The target is protein jag from Bacillus coahuilensis.

Target sequence: MEKKERLAELVVDYLHGIMKELGVEGTTHIEETPGNMVISLTTNESKGLLAKNGQALYAVEQLLQAKINHHSERFMTCEFDVNRWKENRRKKVEELARSSADKALELNRKVYLDPLPPLERKWVHHALTGRVDIETTSEGKDPRRFVIIKPTSLNS

Starting minibinder sequence: QDDEKAKKEEKDEFDRAFRRITARIIKEGKREMKREEEKAKKKGDHDGVKKVKEKFIMRALTEIAEQFKQLLKELEADKRRIREEQ

The predicted pose of the binder on its target:
Amino acid sequence: MEKKERLAELVVDYLHGIMKELGVEGTTHIEETPGNMVISLTTNESKGLLAKNGQALYAVEQLLQAKINHHSERFMTCEFDVNRWKENRRKKVEELARSSADKALELNRKVYLDPLPPLERKWVHHALTGRVDIETTSEGKDPRRFVIIKPTSLNS
Amino acid sequence: QDDEKAKKEEKDEFDRAFRRITARIIKEGKREMKREEEKAKKKGDHDGVKKVKEKFIMRALTEIAEQFKQLLKELEADKRRIREEQ
Repeated sequence: MEKKERLAELVVDYLHGIMKELGVEGTTHIEETPGNMVISLTTNESKGLLAKNGQALYAVEQLLQAKINHHSERFMTCEFDVNRWKENRRKKVEELARSSADKALELNRKVYLDPLPPLERKWVHHALTGRVDIETTSEGKDPRRFVIIKPTSLNS
Repeated sequence: QDDEKAKKEEKDEFDRAFRRITARIIKEGKREMKREEEKAKKKGDHDGVKKVKEKFIMRALTEIAEQFKQLLKELEADKRRIREEQ
């Protein structure tokens, strides 16, 4: 058995074991690309994983990442998703970013977003990268780290 | 050779410790889930009964992830301390 196939199998078995103990039934799919592993769970029992904007989903992602790092000499990143939730979440976060930028310009003041996990803060920054009239920064410490969106006109 | 044996023993010990932590968190969470379910039933809070399992899953996974991070942090600190003592 190839070494990378053994790692993916170890990660899937680990995830399955935890989900079984929690009473979450579902199907797991893995896609591996160079340096990255994407793990997807399909389940009808997703609400506990997706509550509070995916708090538990991101916790599982951190856990799987740590498990990979503990068992692998090779650097590999890990992404975890449930029922393709992240695609719709990204669209919502990007819309929030754009509407908040528009509001910041309209009112000529800073707009403070609620705390977001690192991936989602990255989505906000990326969504606004092409806006020359807007500047974004992240402040605070996780899990309370948040994005500030402000008009560049305020930089004086 | 001796480094590889030490690495394997470290991984095995870590896995055993983590399995014990995970089992404890889930067991305690199931007890809390049962208490919350009974409390919601006595109040006739049908929405509360539905949300008990969702809350258990979220809390358990969050705590498991936090404890895993803490265990890795302690392991790395011990490694650094041993190297500095040499």

All structures and outcomes here are computed predictions, and none has been tested in an experiment.

Trial 1. The starting design is the first template, the best design so far, on which mutations are made. What happens when this binder receives Ala60→Ser and Ile64→Trp?

Result: The pair is predicted to impair binding severely and is dropped. Both sit on the binder's second helix, where position 60 only grazes target Leu22 as either residue. Trp64 keeps the isoleucine's contact with target Leu63 and reaches target Ile18, but binder Phe18 loses target Leu63 and binder Leu61 loses target Leu49. The large ring may crowd its neighbors, though its effect is not isolated.

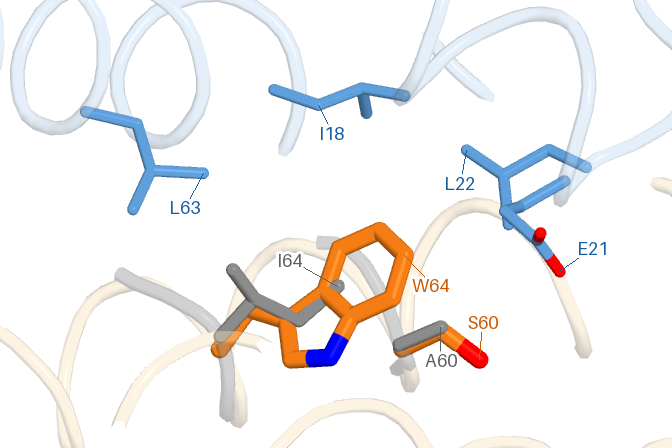
Ile64→Trp and Ala60→Ser near target Ile18, Leu22 and Leu63, with old side chains gray, new ones orange and target residues blue. Each close-up shows one of several predicted models, with close polar atoms joined by dashes; the text goes by what most predictions agree on, which may be fewer bonds.

Trial 2. How does the binder fare with Thr62→Ile and Leu72→Glu, both on the second helix?

Result: It is predicted to bind more tightly and becomes the template, carrying both mutations forward. Thr62 only brushes target Gln55 and Ala59, whereas Ile62 rests against Gln55, and binder Ala65 gains contact with target Leu63. Position 72 stays at the fringe of target Ala66. Isoleucine may fill the interface edge better while glutamate suits an exposed site, but neither can be credited alone.

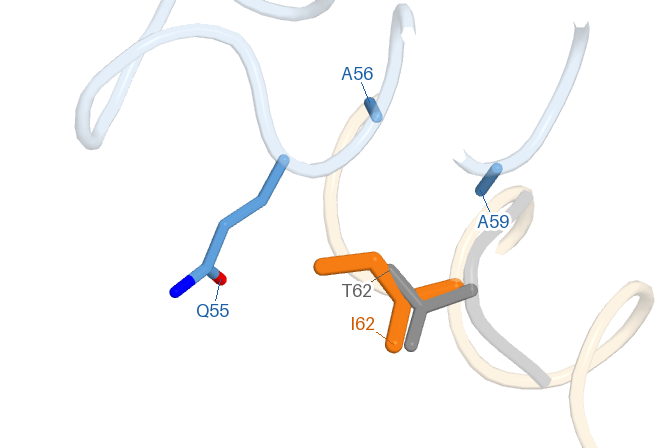
Thr62→Ile beside target Gln55, Ala56 and Ala59.

Trial 3. What follows from Met58→Lys and Ala60→Pro in the second helix?

Result: The modelled interaction gets much weaker, so the template stays. Met58 lies against target Lys52, while Lys58 instead meets target Ala56 and hydrogen-bonds to target Gln55. Pro60 loses alanine's faint touch on target Leu22, and binder Phe56 and Ile57 also part from that leucine. Proline cannot donate a backbone hydrogen bond, so a distorted helix is a plausible cause.

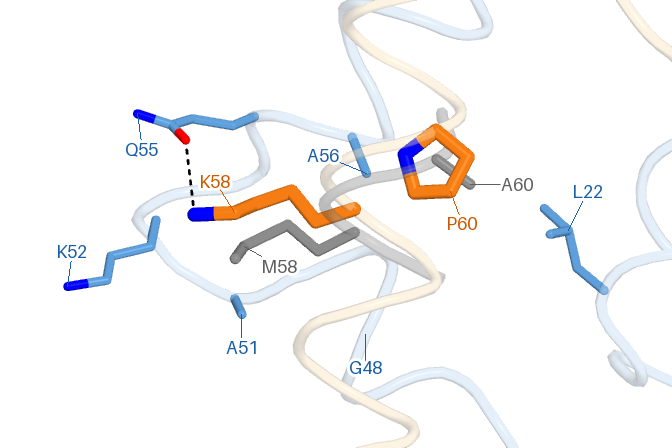
Met58→Lys and Ala60→Pro with target Leu22, Lys52, Gln55 and Ala56.

Trial 4. What do Phe56→Ile and Leu61→Asp do on the same helix?

Result: They are heavily disfavored by the calculation and are discarded. In the template, Phe56 contacts target Leu22, and Leu61 nestles among target Met19, Leu22, Leu49, Ala56 and Val60. The variant cannot be placed reliably on the target, so its contacts are unknown. Burying a charged aspartate in that hydrophobic pocket is probably very costly.

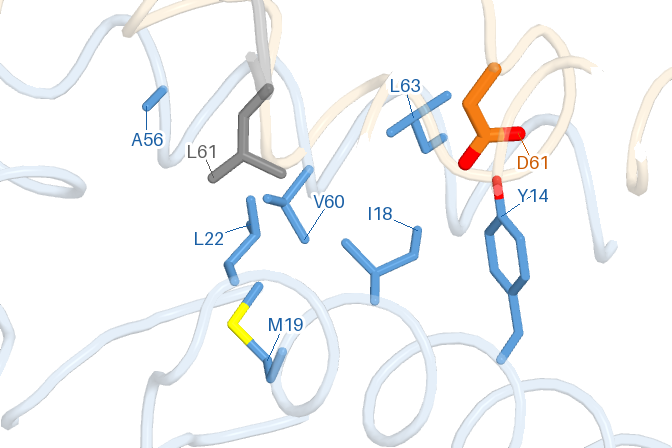
Leu61→Asp, overlaid on the template's pose, among target Met19, Leu22, Ala56 and Val60.

Trial 5. What if Lys11→Gln on the first helix accompanies Ala60→Ser?

Result: Predicted binding is about the same, and neither is kept. Gln11 retains lysine's contact with target His70, hydrogen-bonds to its backbone and reaches target His71, with no evident benefit. Ser60 again skims target Leu22. Its tolerance here points to Trp64 as the likelier problem in trial 1.

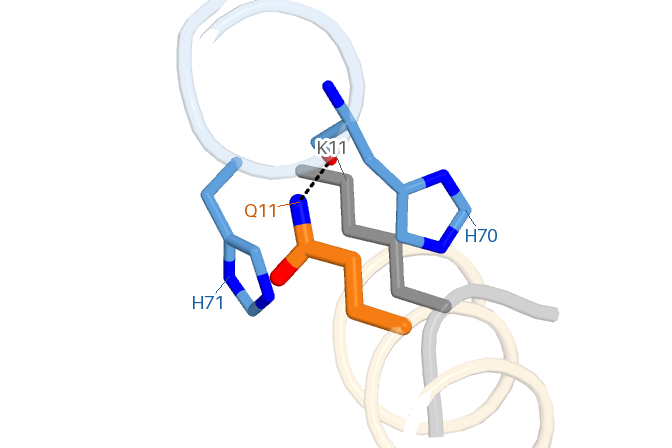
Lys11→Gln beside target His70 and His71.

Trial 6. How does the binder respond to Phe14→Val and Glu54→Asp, one on each helix?

Result: It matches the template in silico, and the template stands. Val14 still meets target His70, suggesting that an aromatic ring is unnecessary there. Asp54 preserves the negative charge and the contact with target Lys47, and also touches target Gly48.

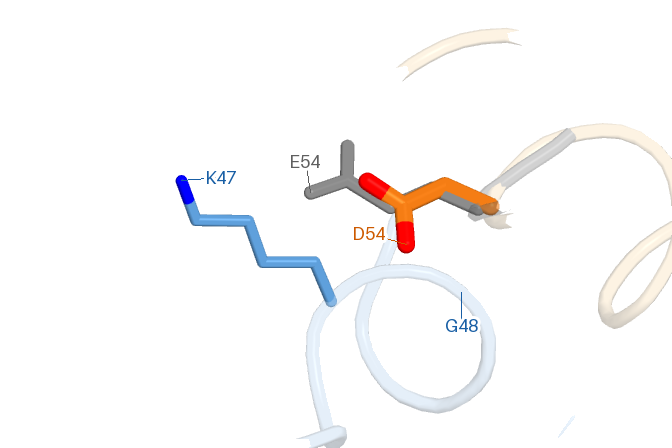
Glu54→Asp next to target Lys47 and Gly48.

Trial 7. What comes of combining Lys11→Gln with Glu54→Asp?

Result: The calculation shows no real preference, and the pair is left behind. Gln11 again adds a hydrogen bond to the backbone of target His70 and contact with His71, while Asp54 adds target Gly48. Binder Lys7 also gains a salt bridge to target Glu73. Such polar contacts may yield little because they compete with water.

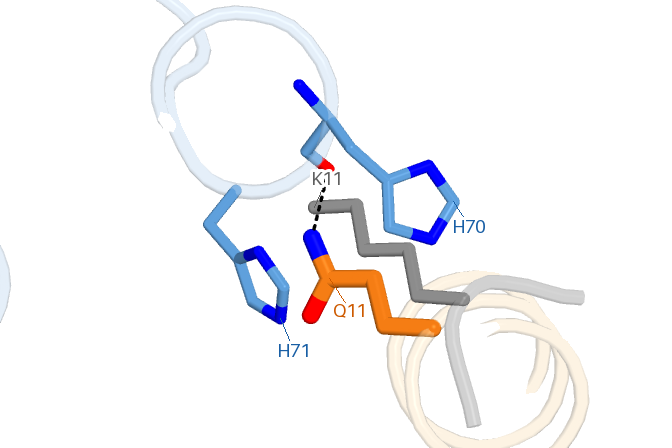
Lys11→Gln with target His70 and His71.

Trial 8. What is the effect of Phe14→Gln and Asp15→Tyr, neighbors on the first helix?

Result: The variant is predicted to bind more weakly and is set aside. Gln14 loses the phenylalanine's contact with target His70. Asp15 has a salt bridge to target Lys67 and a hydrogen bond to target His71, whereas Tyr15 hydrogen-bonds to Lys67 and leans on it and His70. Farther off, binder Ile26 loses target Leu22 and binder Leu61 loses target Met19, so the pair may shift how the binder sits.

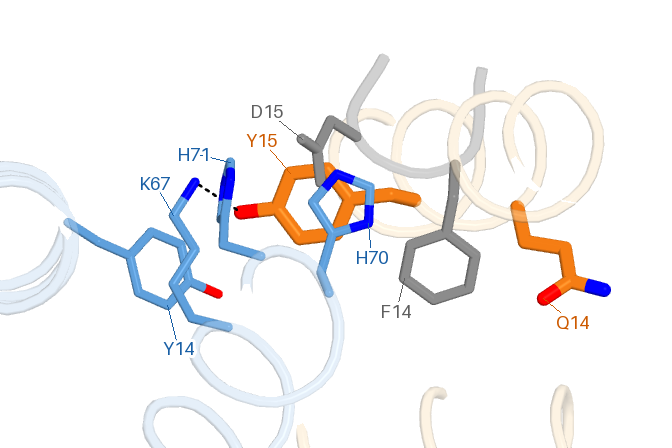
Asp15→Tyr and Phe14→Gln near target Tyr14, Lys67, His70 and His71.

Trial 9. What happens with Leu61→Trp and Phe68→Met on the second helix?

Result: The modelled interaction is essentially unchanged, as is the template. Trp61 occupies the leucine's pocket and extends to target Leu15, Ile18 and Leu63, while Met68 keeps the phenylalanine's contacts with target Leu63 and Ala66. Binder Ile57 loses target Leu22 and binder Ala65 loses target Leu63, perhaps offsetting the gains. The pocket appears to accept a larger hydrophobic residue.

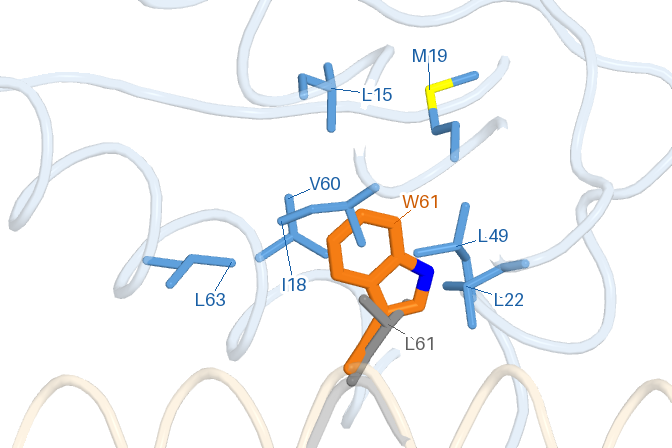
Leu61→Trp among target Leu15, Ile18, Met19, Leu22, Leu49, Val60 and Leu63.

Trial 10. How do Lys30→Glu on the first helix and Ala65→Ile on the second perform?

Result: They underperform in silico by a wide margin and are dropped. Glu30 gives up lysine's salt bridge and backbone hydrogen bond to target Glu21. Ile65 adds target Gln62 to alanine's contacts with Ala59 and Leu63, while binder Phe18 loses target Leu63. Repulsion between the glutamates, crowding at position 65, or both could be responsible.

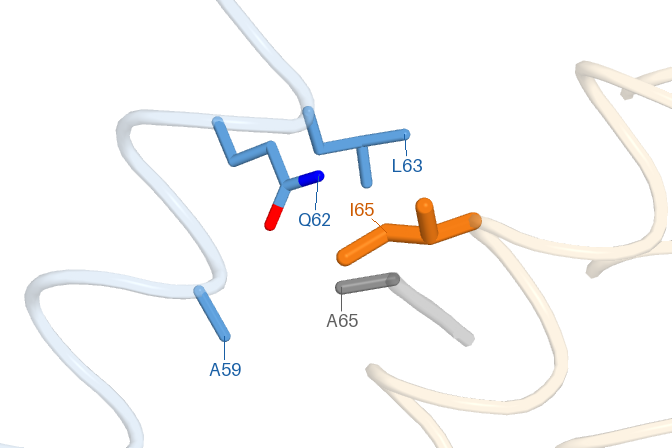
Ala65→Ile against target Ala59, Gln62 and Leu63.

Trial 11. What does Phe14→Val do alongside Asp78→Glu?

Result: Predicted binding holds level, and neither mutation is adopted. Valine again stands in for phenylalanine against target His70. Position 78, late in the binder's second helix, makes no lasting target contact with either acidic side chain.

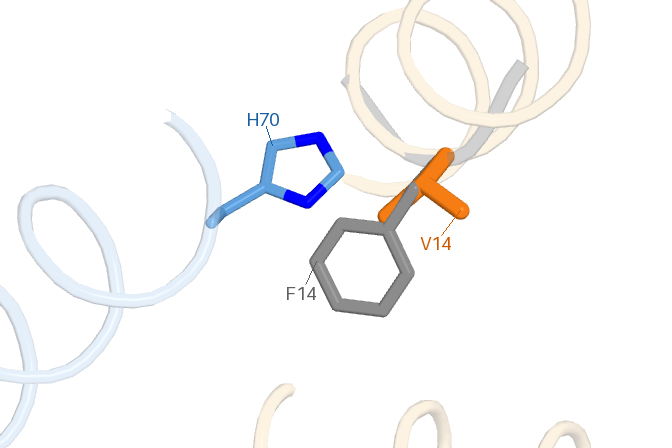
Phe14→Val beside target His70.

Trial 12. What if the second helix takes Phe56→His and Glu72→Asp?

Result: The variant performs like the template in silico and does not replace it. His56 lies against target Leu22 as phenylalanine does, so a more polar ring seems acceptable. Asp72 loses a marginal contact with target Ala66, at no apparent cost.

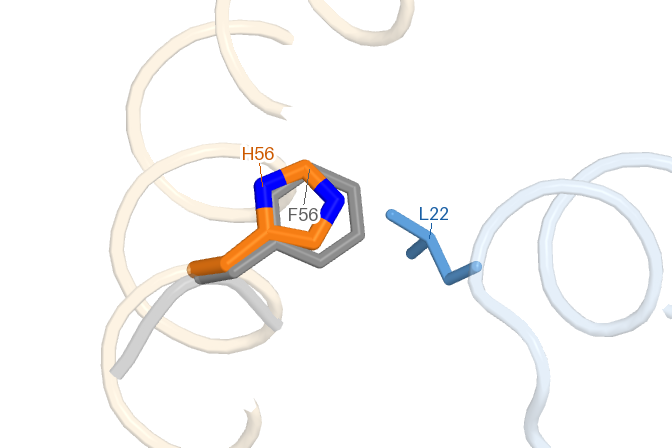
Phe56→His against target Leu22.

Trial 13. How does the design fare with Asp15→Gln and Glu72→Gln?

Result: Computed binding barely moves, and the template remains. Gln15 trades aspartate's bonds to target Lys67 and His71 for packing and a hydrogen bond with target His70, which binder Phe14 no longer contacts. Gln72 loses the light touch on target Ala66. The salt bridge at binder position 15 therefore looks replaceable.

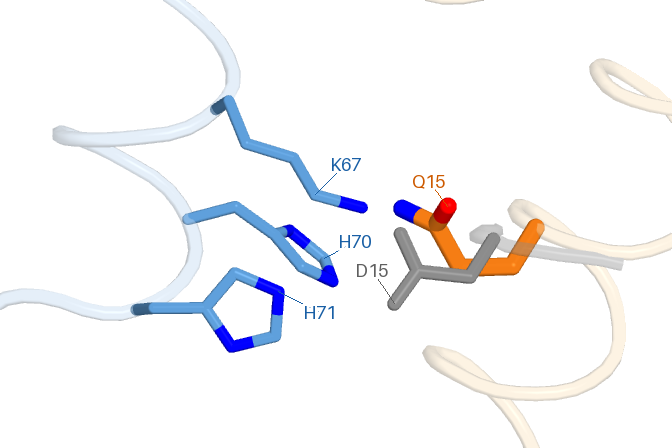
Asp15→Gln near target Lys67, His70 and His71.

Trial 14. What follows from Phe14→Thr and Lys30→Gly on the first helix?

Result: The pair is neither favored nor disfavored by the calculation and is not kept. Thr14 maintains contact with target His70, while Gly30 loses lysine's bonds to target Glu21. Losing those bonds is thus unlikely to explain trial 10 by itself, leaving the reversed charge or Ile65 as suspects.

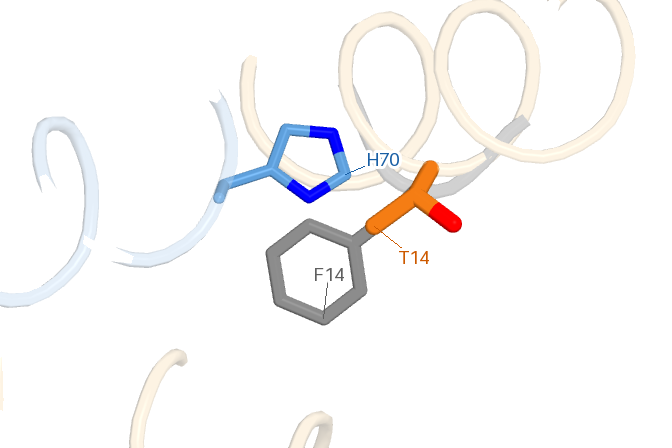
Phe14→Thr next to target His70.

Trial 15. What is the effect of Phe18→Gln and Thr22→Gly, also on the first helix?

Result: They are predicted to improve binding, and both enter the template. Binder Phe18 rests on target Tyr14 and Leu63. Gln18 keeps the tyrosine contact and hydrogen-bonds to target Lys67 and the backbone of Leu63, using an amide that can both donate and accept. Binder Phe14 also gains target Ala66 and Lys67. The new bonds may seat the helix better. Binder position 22 has no stable target contact before or after, but an indirect contribution cannot be excluded.

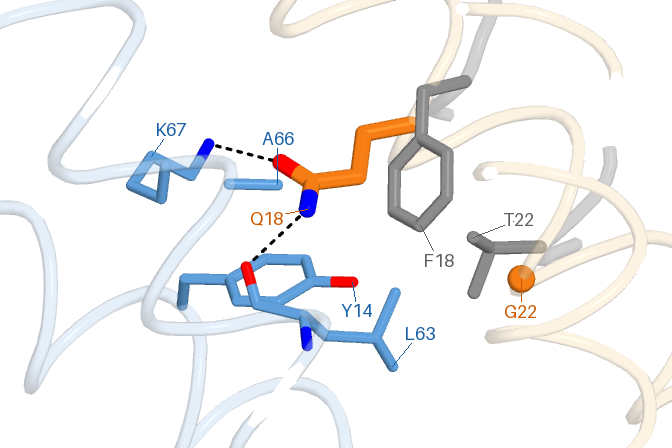
Phe18→Gln and Thr22→Gly with target Tyr14, Leu63, Ala66 and Lys67.

Trial 16. What do Lys50→Gln and Glu74→Lys do on the second helix?

Result: The modelled interaction stays about as strong, so neither is carried forward. Gln50 removes a positive charge close to target Lys47 but forms no persistent contact, and binder position 74 stays off the interface. The repulsion may be too mild to matter.

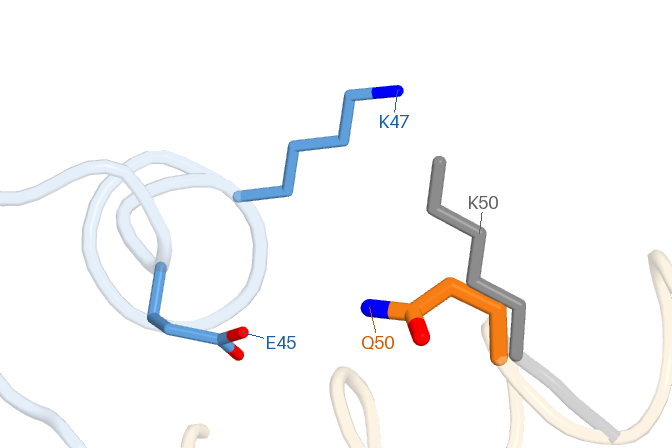
Lys50→Gln near target Glu45 and Lys47.

Trial 17. How does Ala6→Leu perform together with Glu54→Asp?

Result: The variant ties with the template in silico and is set aside. Position 6, early in the binder's first helix, does not engage the target as either residue. Asp54 touches target Gly48 as well as Lys47, again without apparent benefit.

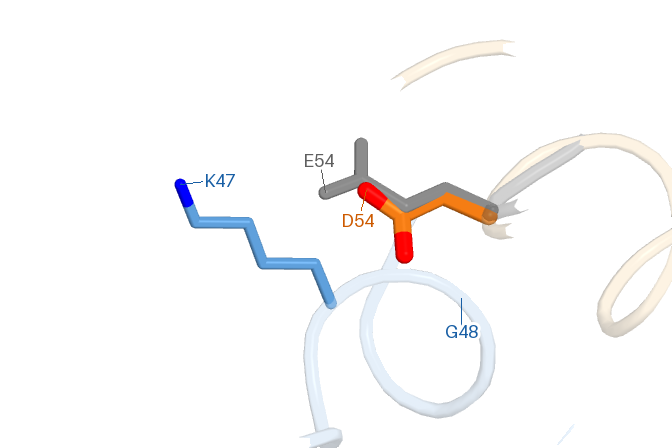
Glu54→Asp beside target Lys47 and Gly48.

Trial 18. What happens when Lys50→Gln is paired with Glu54→Asp?

Result: Predicted binding is much the same, and the template is retained. Gln50 again removes the like charge near target Lys47, and Asp54 contacts that lysine as glutamate does. Either acidic residue seems to serve.

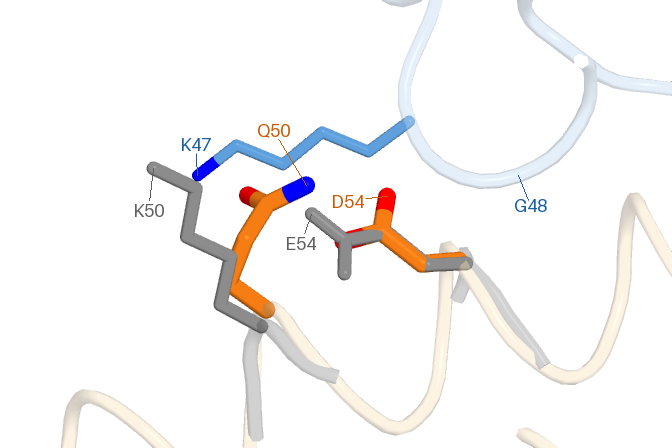
Glu54→Asp and Lys50→Gln with target Lys47 and Gly48.

The best design overall comes from trial 15 and carries Phe18→Gln, Thr22→Gly, Thr62→Ile and Leu72→Glu. It is predicted to bind far more tightly than the starting design, and its interface is modelled with confidence.

Final sequence: QDDEKAKKEEKDEFDRAQRRIGARIIKEGKREMKREEEKAKKKGDHDGVKKVKEKFIMRALIEIAEQFKQLEKELEADKRRIREEQ

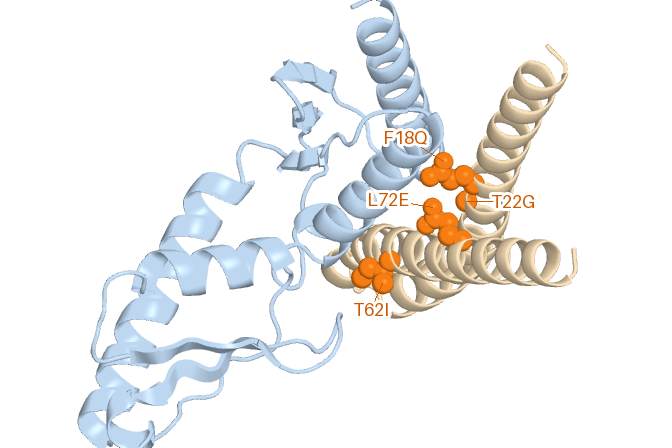
The whole final complex, with the target pale blue, the binder pale orange and side chains that differ from the start as orange spheres.

The predictions favor a binder with a hydrophobic face on its second helix. Leucine or tryptophan at position 61 fills the pocket formed by target Met19, Leu22, Leu49, Ala56 and Val60. Binder Phe56 and Ile57 cover target Leu22, while binder Ile64, Ala65 and Phe68 gather around target Leu63, with histidine tolerated at 56 and methionine at 68. Binder Ile62, against target Gln55, is favored jointly with Glu72.

On the first helix, the calculations favor Gln18, hydrogen-bonded to target Lys67 and the Leu63 backbone, in combination with binder Gly22. Binder position 14 can meet target His70 as phenylalanine, valine or threonine, and position 15 accepts aspartate or glutamine. The mutations at binder positions 6, 11, 50, 54, 74 and 78 bring no predicted gain.

The features to avoid are inferred from paired mutations: a charge at binder position 61, proline within the second helix, tryptophan at 64, Glu30 together with Ile65, and Gln14 together with Tyr15. Added contacts alone do not ensure tighter predicted binding, particularly when existing hydrophobic packing is lost.